The starting design was an antibody Fv modelled against the CRISPR-associated endoribonuclease Cas2 from an unclassified Nitrospirota bacterium. All structures and binding outcomes here were estimated by computer, and none has been measured.

Target sequence: MLYMVCYDIGDDGRRREIQKVLEGYGSRVQYSVFDCEMSDLQYRRLREEILCRLNEAEDSVRFYPLCSACSRRIDAAGTGCIAEDDGFFMV

Starting design: VH: EVQLVESGGGLVQPGGSLRLSCAASGFTFSDYEFHWVRQAPGKGLEWVASITPSDGYTSYADSVKGRFTISADTSKNTAYLQMNSLRAEDTAVYYCARLNDEFSGGSTYLYFDYWGQGTLVTVSS VL: DIQMTQSPSSLSASVGDRVTITCRASQSILDYRLAWYQQKPGKAPKLLIYSASRLASGVPSRFSGSRSGTDFTLTISSLQPEDFATYYCQQNWRNNRATFGQGTKVELK

Folding the sequences together gives this model.
């Protein structure tokens, strides 16, 4: 199942750790958005690893499961450049 | 007590088909991932495919995608590899391996803790 | 996919020698997804090391693993007769797509 994982992490160090974990499960498609093709078992592994690194007072993470019908309907535009200081993408 | 037993290997002509089985015992089958790993004569290990029986999720190496199908039957505690359009380069010993996970200290350790004995597939032209 | 490049491809050693095998990942990986296996002729692979440095159950303490950057090392501190085998590193970091190094054959000199 495809998951879209969106995060808002305040601390630069925690954000880098969470990004490194996500790189094992998928690809970054926007500044704070990953696409992860995973089994239910892999989703549970990812979730546990993220939650162990999260500061619940400052950070948020969302896991959006997308069925195959919905994932085939994803409408994307542009080339997907990651802008460092010029803006960010929110989900 | 944990056992994985492969079967179904043999001699087959190029373009032919063969189905391998991996019978599991001594543990809860649906709690694990199962992987096929092959080894051509005198060569190294090559990952082939994986399945998570609990939800049927599958993954394939590029070299076999579209020709091989991995499946599982949880009622029989058995994983299968259906091999179609076989080529000479598919000649190998095929191992079934169980992927274990261990969560500790915020990290999930992944490794193949049990392997079957292997079954030989020979594709002769 | 992540490529694992082992070096050397083979080596000859005597009983009692210190043996070092290196495996290099094509990109940075998390070390808790790196494992080492031993394979003897006609047998299935056997787990030696997981999480880059943790010994599997029943593996002698002469085996150790370490990491420096993208380089992972398997060391046998004092080679024993039963250690003549082929050794493989394996990563399982990305998306169910395990990859193995090409192997290192350790032979009696």
């Amino acid at each position: 199942m495809l998951y879209m994982v969106c995060y808002d992490i305040g601390d630069d160090g925690r954000r880098r750790e969470i990004q490194k974990v996500l790189e094992g499960y998928g690809s970054r498609v926007q500044y704070s958005v990953f696409d992860c093709e995973m089994s239910d078992l892999q989703y549970r592994r990812l979730r546990e690893e993220i939650l162990c690194r999260l500061n619940e007072a400052e950070d948020s993470v969302r896991f959006y499961p997308l069925c195959s019908a919905c994932s085939r309907r994803i409408d994307a535009a542009g080339t997907g450049c990651i802008a460092e200081d010029d803006g960010f993408f929110m989900v | 007590e944990v056992q994985l037993v492969e079967s179904g290997g043999g001699l087959v002509q190029p373009g032919g088909s063969l189905r391998l089985s991996c019978a599991a015992s001594g543990f809860t089958f649906s709690d694990y991932e199962f992987h096929w790993v092959r080894q051509a004569p005198g060569k190294g290990l090559e990952w082939v495919a994986s399945i998570t029986p609990s939800d049927g999720y599958t993954s394939y190496a590029d070299s076999v995608k579209g020709r091989f199908t991995i499946s599982a039957d949880t009622s029989k505690n058995t994983a299968y590899l259906q091999m179609n359009s076989l080529r000479a380069e598919d000649t190998a010993v095929y191992y079934c391996a169980r992927l274990n996970d261990e969560f500790s200290g915020g990290s999930t350790y992944l490794y193949f803790d049990y392997w079957g004995q292997g079954t030989l597939v020979t594709v002769s032209s | 996919d992540i490529q694992m490049t082992q070096s050397p491809s083979s080596l000859s050693a005597s009983v009692g020698d210190r043996v070092t095998i290196t495996c290099r990942a094509s990109q940075s990986i998390l070390d808790y997804r790196l494992a080492w296996y031993q394979q003897k002729p006609g047998k299935a692979p056997k787990l030696l090391i997981y999480s880059a440095s943790r010994l599997a159950s029943g593996v002698p303490s002469r085996f150790s693993g370490s990491r420096s950057g993208t380089d992972f090392t398997l060391t046998i501190s004092s080679l024993q007769p039963e250690d003549f085998a082929t050794y493989y590193c394996q990563q399982n970091w990305r998306n169910n797509r395990a990859t193995f190094g090409q192997g290192t054959k350790v032979e009696l000199k």

Residues are numbered sequentially along each chain, not by an antibody scheme. Antibody residues are marked heavy or light, and unmarked residues belong to the target.

The antibody sat across a largely helical, charged surface. Heavy E33 and heavy D101 formed salt bridges with the target's R45, while CDR-H3 reached along the same helix to E49, C52 and R53. CDR-H2 covered the strand and loop from E37 to D40. The light chain lay against the stretch from K20 to Y25 and also reached E49, through light Y32 and light R33. Each mutant was compared with the parent sequence, meaning the best design up to that point.

The first mutant combined heavy L110I with light N96Q. Heavy L110, in CDR-H3, had packed against R45, and light N96, in CDR-L3, had hydrogen-bonded to Q42. The pair was predicted to underperform the parent sequence, which stayed in place. No reliable pose emerged, so the new contacts are unknown. Isoleucine branches closer to the backbone than leucine, and glutamine reaches further than asparagine. Either could have upset a close fit, but their effects could not be separated.

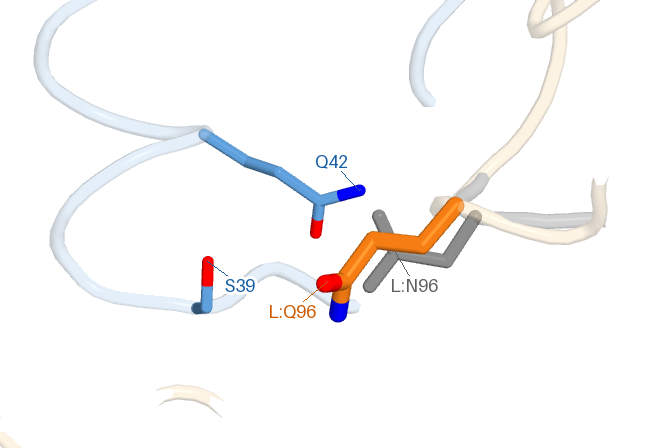
Light N96Q near the target's S39 and Q42, with the old side chain in gray, the new one in orange and target residues in blue. In every panel, a dashed line is a polar contact in that particular model; the discussion ignores those that don't recur across predictions.

Light N95P changed a CDR-L3 asparagine that rested on the target's Y25. In predicted binding, the advantage went to the mutant, and it became the parent sequence. The proline kept the contact with Y25. Elsewhere, heavy T108 added a hydrogen bond and packing with E49, and light L30 picked up V21. Proline offers a nonpolar ring to an aromatic neighbor and restricts the backbone, so it may have steadied the loop in a useful shape.

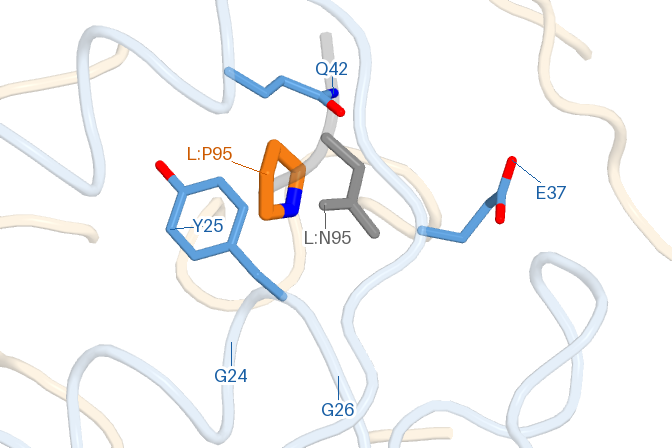
Light N95P with the target's G24, Y25, G26, E37 and Q42.

Heavy Y57S replaced a CDR-H2 tyrosine that lay across E37, M38 and S39 and hydrogen-bonded to the backbone of E37. The modelled interaction with the target suffered, and the mutation was dropped. Serine reached only S39, and the light chain lost contacts with K20, V21 and R53. New contacts, including a hydrogen bond from heavy S54 to D40, did not compensate. Serine was probably too small to cover the strand as the ring had.

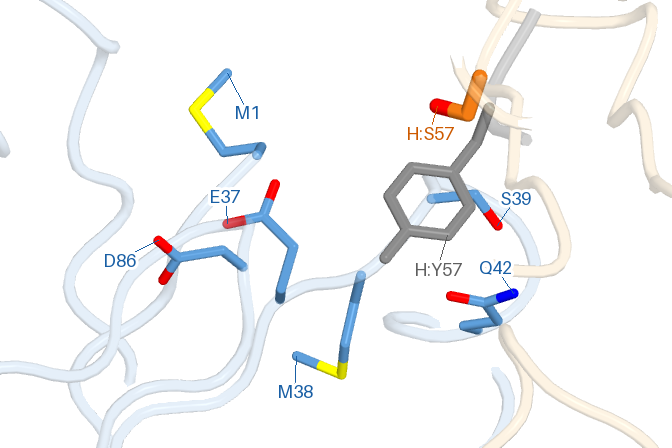
Heavy Y57S with target residues including E37, M38 and S39.

Heavy S107K altered a CDR-H3 serine that only grazed E49 and R53. This mutant was predicted to outperform the parent sequence and took its place. The lysine made just as little contact, and the gain appeared elsewhere, in a hydrogen bond from heavy E33 to Q42. A positive charge might suit the acidic neighborhood of E48 and E49, but no salt bridge appeared, and the local contacts did not explain the result.

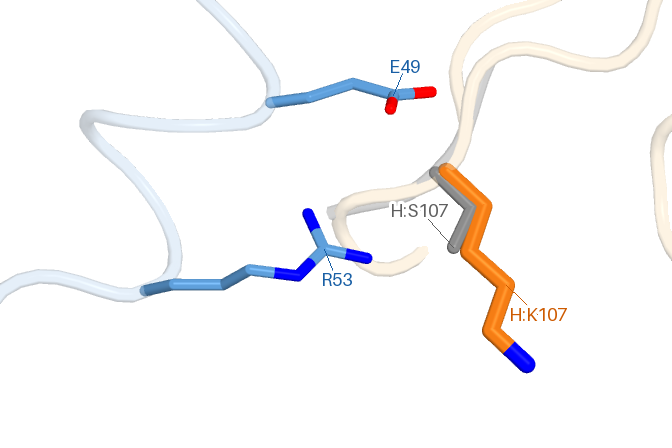
Heavy S107K beside the target's E49 and R53.

Heavy Y57V returned to the tyrosine covering E37 through S39, this time with a small hydrophobic side chain. The computed comparison favored the parent sequence, which was kept. Like serine, valine touched only S39. Hydrogen bonds formed from heavy T52 to S39 and from light R33 to Y25, but light P95 came off Y25 and light N96 lost its bond to the E37 backbone. Nonpolar character alone was apparently no substitute for a ring's reach.

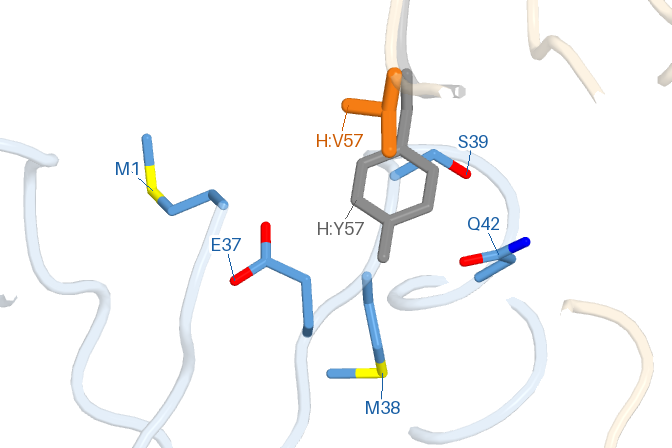
Heavy Y57V with target residues including E37, M38 and S39.

Light I29G and light Y32F came together in CDR-L1. The isoleucine had only brushed K20, while the tyrosine had packed on E49 and hydrogen-bonded to E49 and R53. The predicted interaction suffered badly, and neither mutation was retained. Neither new residue held a steady target contact, and light S28 lost its hydrogen bonds to K20. Phenylalanine lacks the hydroxyl that suits those charged partners, and glycine may have loosened the loop. Either or both could have been responsible.

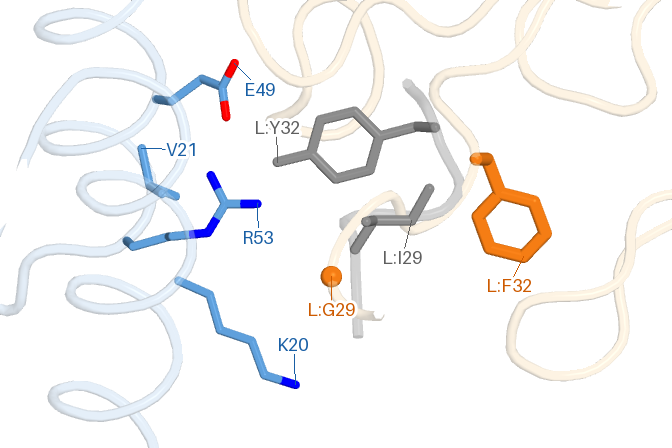
Light Y32F and light I29G with the target's K20, V21, E49 and R53.

Heavy D55R reversed a charge in CDR-H2. The aspartate had packed against S39 and D40 and hydrogen-bonded to the D40 backbone, despite lying near that residue's negative charge. The mutant was predicted to fall far short of the parent sequence and was discarded. It gave no dependable pose. Although arginine could in principle pair with D40, a short side chain that accepts a backbone hydrogen bond probably suited this spot better than a long one that donates them.

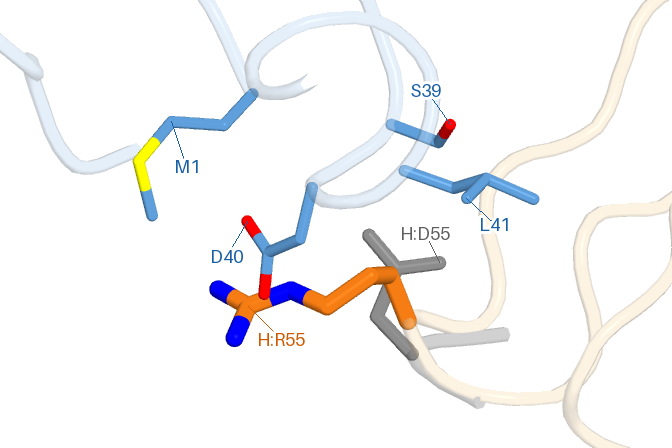
Heavy D55R laid onto the earlier design's pose, with the target's M1, S39, D40 and L41.

Light R33I replaced the CDR-L1 arginine that formed a salt bridge with E49. In predicted binding, the parent sequence held a large advantage and remained. The mutant could not be placed on the target with confidence. Isoleucine has neither the charge nor the length to pair with that glutamate, which suggests that the salt bridge helped anchor the light chain.

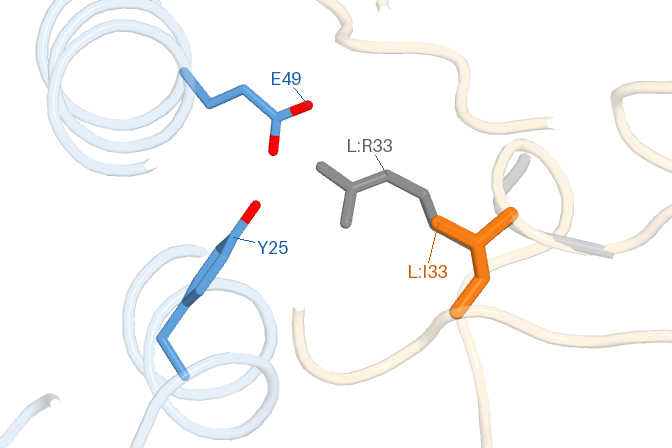
Light R33I laid onto the earlier design's pose, with the target's Y25 and E49.

Heavy G106D added a side chain to a CDR-H3 glycine whose backbone hydrogen-bonded to R53. The modelled interaction suffered greatly, so glycine stayed. The antibody shifted on the target, leaving the aspartate in only faint contact with E48. Heavy T52 came away from S39 and L41, while heavy F103 found R44. The loop may have needed glycine's small size or backbone freedom, and an added negative charge could also have been unwelcome near E48 and E49.

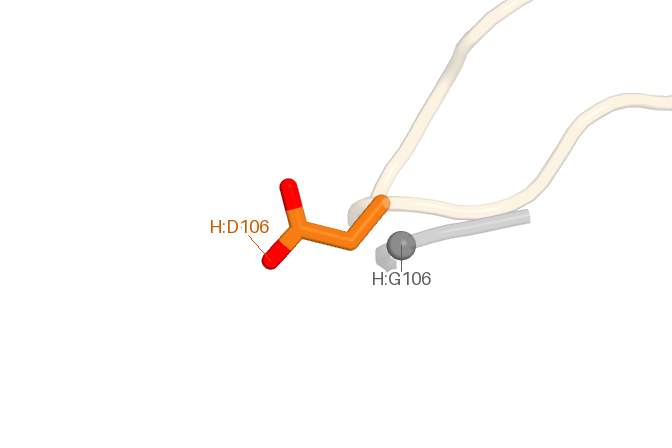
Heavy G106D, with the old binder laid onto the new pose and no target residue close enough to be drawn.

Heavy Y57S was then tried on the parent sequence that now carried heavy K107, where the tyrosine still spanned E37 through S39. It was again predicted to underperform and was set aside. Serine once more touched only S39, while hydrogen bonds from heavy E33 to Q42 and from heavy T108 to E49 disappeared. The distant changes differed from the earlier attempt, making the repeated loss of contact with E37 and M38 the likelier cause.

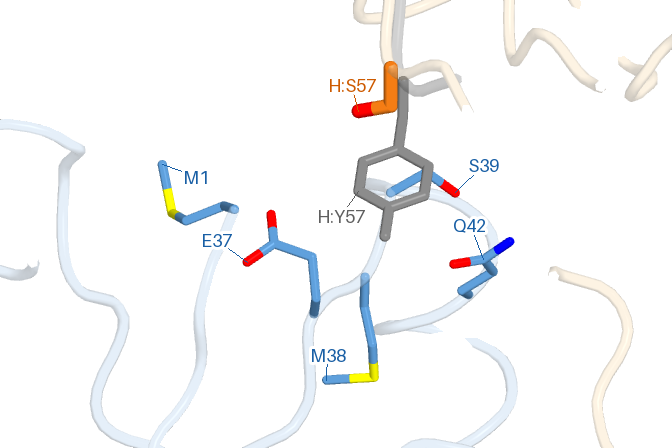
Heavy Y57S in the heavy K107 background, with target residues including E37, M38 and S39.

Heavy Y57F was paired with light R94K. The tyrosine had its usual contacts along E37 through S39, and the CDR-L3 arginine packed on G24 and hydrogen-bonded to the backbone of E23. The predicted advantage went to the mutant, and both mutations entered the parent sequence. Phenylalanine kept the packing on E37, M38 and S39 without the hydrogen bond, and lysine preserved the arginine's contacts. Heavy T108 lost a hydrogen bond to E49.

These contacts did not explain the gain, and neither mutation could be credited alone. Set beside serine and valine, though, the result suggested that the ring at heavy 57 mattered more than its hydroxyl.

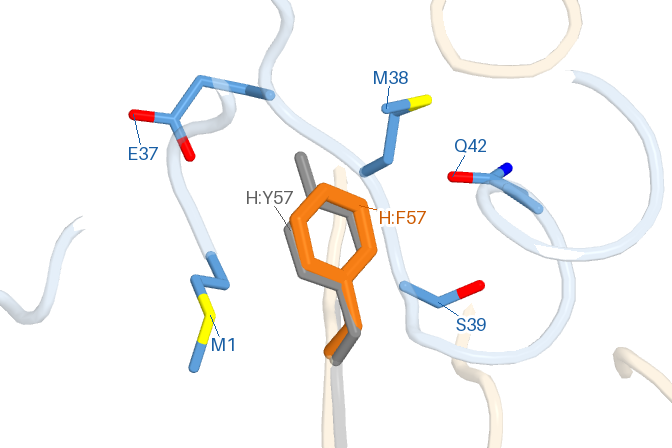
Heavy Y57F with target residues including E37, M38 and S39.

Heavy L99F enlarged a CDR-H3 residue that made only glancing contact with R45. The computed interaction was essentially unaffected, and the parent sequence was kept. Phenylalanine touched R45 just as lightly. The position seemed to have room for a ring but little for it to grip.

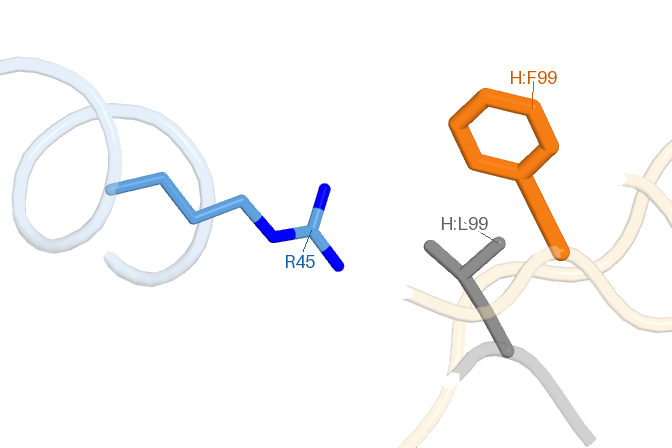
Heavy L99F near the target's R45.

Light L30W enlarged the CDR-L1 leucine that packed against K20 and V21. It was predicted to underperform the parent sequence by a wide margin and went no further. Tryptophan kept K20 but lost V21. Despite some gains elsewhere, light S28 lost its backbone bond to K20, and light Y32 lost its packing on E49 and its bond to R53. The bulky ring probably disturbed how the whole loop sat.

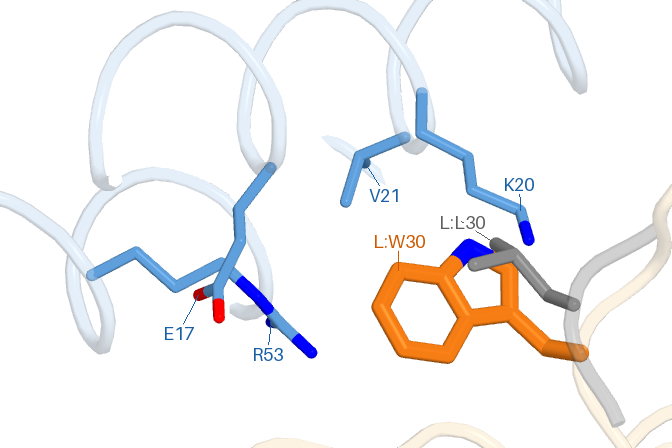
Light L30W with the target's E17, K20, V21 and R53.

Heavy E33D came with light I29F. The CDR-H1 glutamate had formed a salt bridge with R45 and a hydrogen bond with Q42, while the isoleucine lay at the fringe of K20. The predictions strongly favored the parent sequence, so both mutations were dropped. Aspartate only skimmed L41 and Q42, and heavy L110 lost its packing on R45. Phenylalanine still made little contact with K20, and light S28 lost its backbone bond there. Aspartate was probably too short to reach R45, though the light chain mutation may have contributed too.

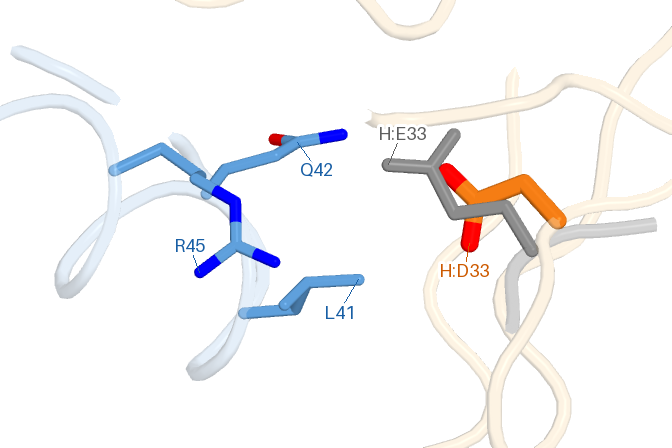
Heavy E33D with the target's L41, Q42 and R45.

Light I29E changed that same fringe isoleucine beside K20 on its own. The predicted interaction suffered severely, and isoleucine was retained. The glutamate ended up near the like charge of E23, with no salt bridge to K20. Light S28 again lost its backbone bond to K20, and heavy T108 lost its backbone bond and packing with E49. Repulsion may have played a part. However, every mutant that altered light I29 fared far worse, hinting that this residue also supported the shape of CDR-L1.

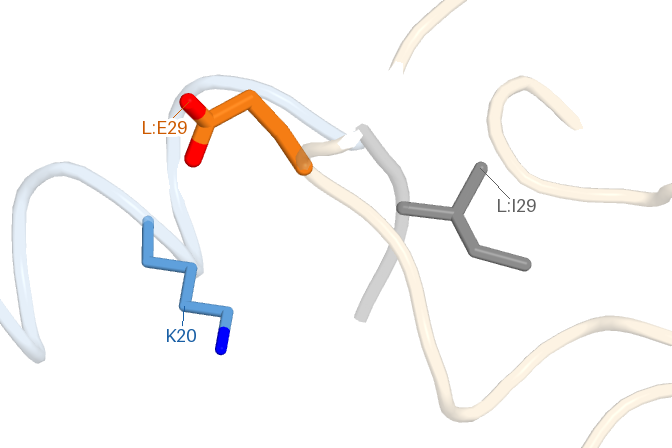
Light I29E near the target's K20.

Light Y32K and light R33S changed the neighbors that held E49, the tyrosine through packing and hydrogen bonding that extended to R53, and the arginine through its salt bridge. The pair was predicted to perform far below the parent sequence and was not kept. No trustworthy pose was found. A positive charge one position over apparently could not replace the original arrangement, consistent with the earlier losses at these positions.

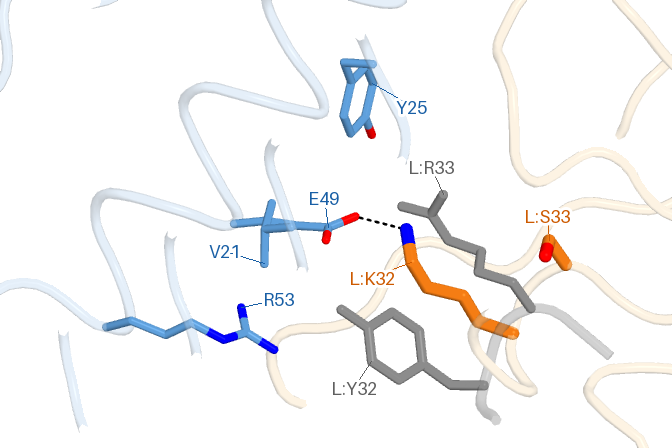
Light Y32K and light R33S with the target's V21, Y25, E49 and R53.

The best design overall carried heavy Y57F, heavy S107K, light R94K and light N95P. It had a confidently modelled interface and was predicted to bind far better than the starting design.

Final design: VH: EVQLVESGGGLVQPGGSLRLSCAASGFTFSDYEFHWVRQAPGKGLEWVASITPSDGFTSYADSVKGRFTISADTSKNTAYLQMNSLRAEDTAVYYCARLNDEFSGGKTYLYFDYWGQGTLVTVSS VL: DIQMTQSPSSLSASVGDRVTITCRASQSILDYRLAWYQQKPGKAPKLLIYSASRLASGVPSRFSGSRSGTDFTLTISSLQPEDFATYYCQQNWKPNRATFGQGTKVELK

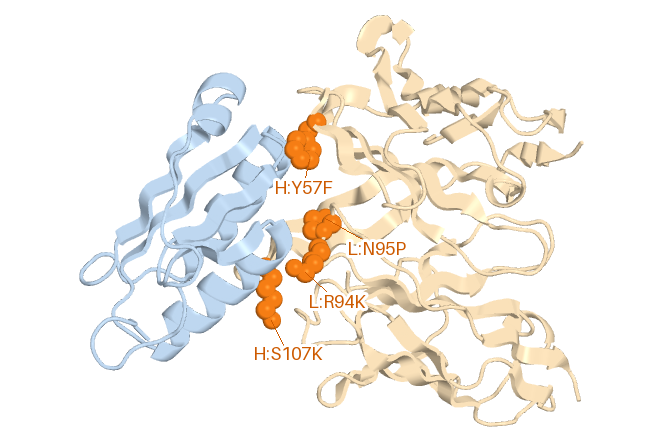
The whole final complex, with the target in pale blue, the binder in pale orange and the side chains that differ from the start as orange spheres.

For this target, the predictions favored a binder that met the charges on its central helix with side chains of suitable length. Heavy E33 and heavy D101 paired with R45, while light R33 and light Y32 held E49, with the tyrosine also reaching R53. Along E37 through D40, they favored an aromatic ring at heavy 57 and a short hydrogen-bond acceptor at heavy 55. Along K20 through Y25, they favored leucine at light 30, a long basic side chain at light 94 and proline at light 95. In CDR-H3, glycine was preferred at heavy 106 and lysine at heavy 107.

The changes predicted to hurt included shrinking heavy 57, putting arginine at heavy 55, placing tryptophan at light 30, adding an acid at heavy 106 or light 29, and removing the partners of E49. Even a residue with as little target contact as light I29 was best left alone, probably because it held its neighbors in place.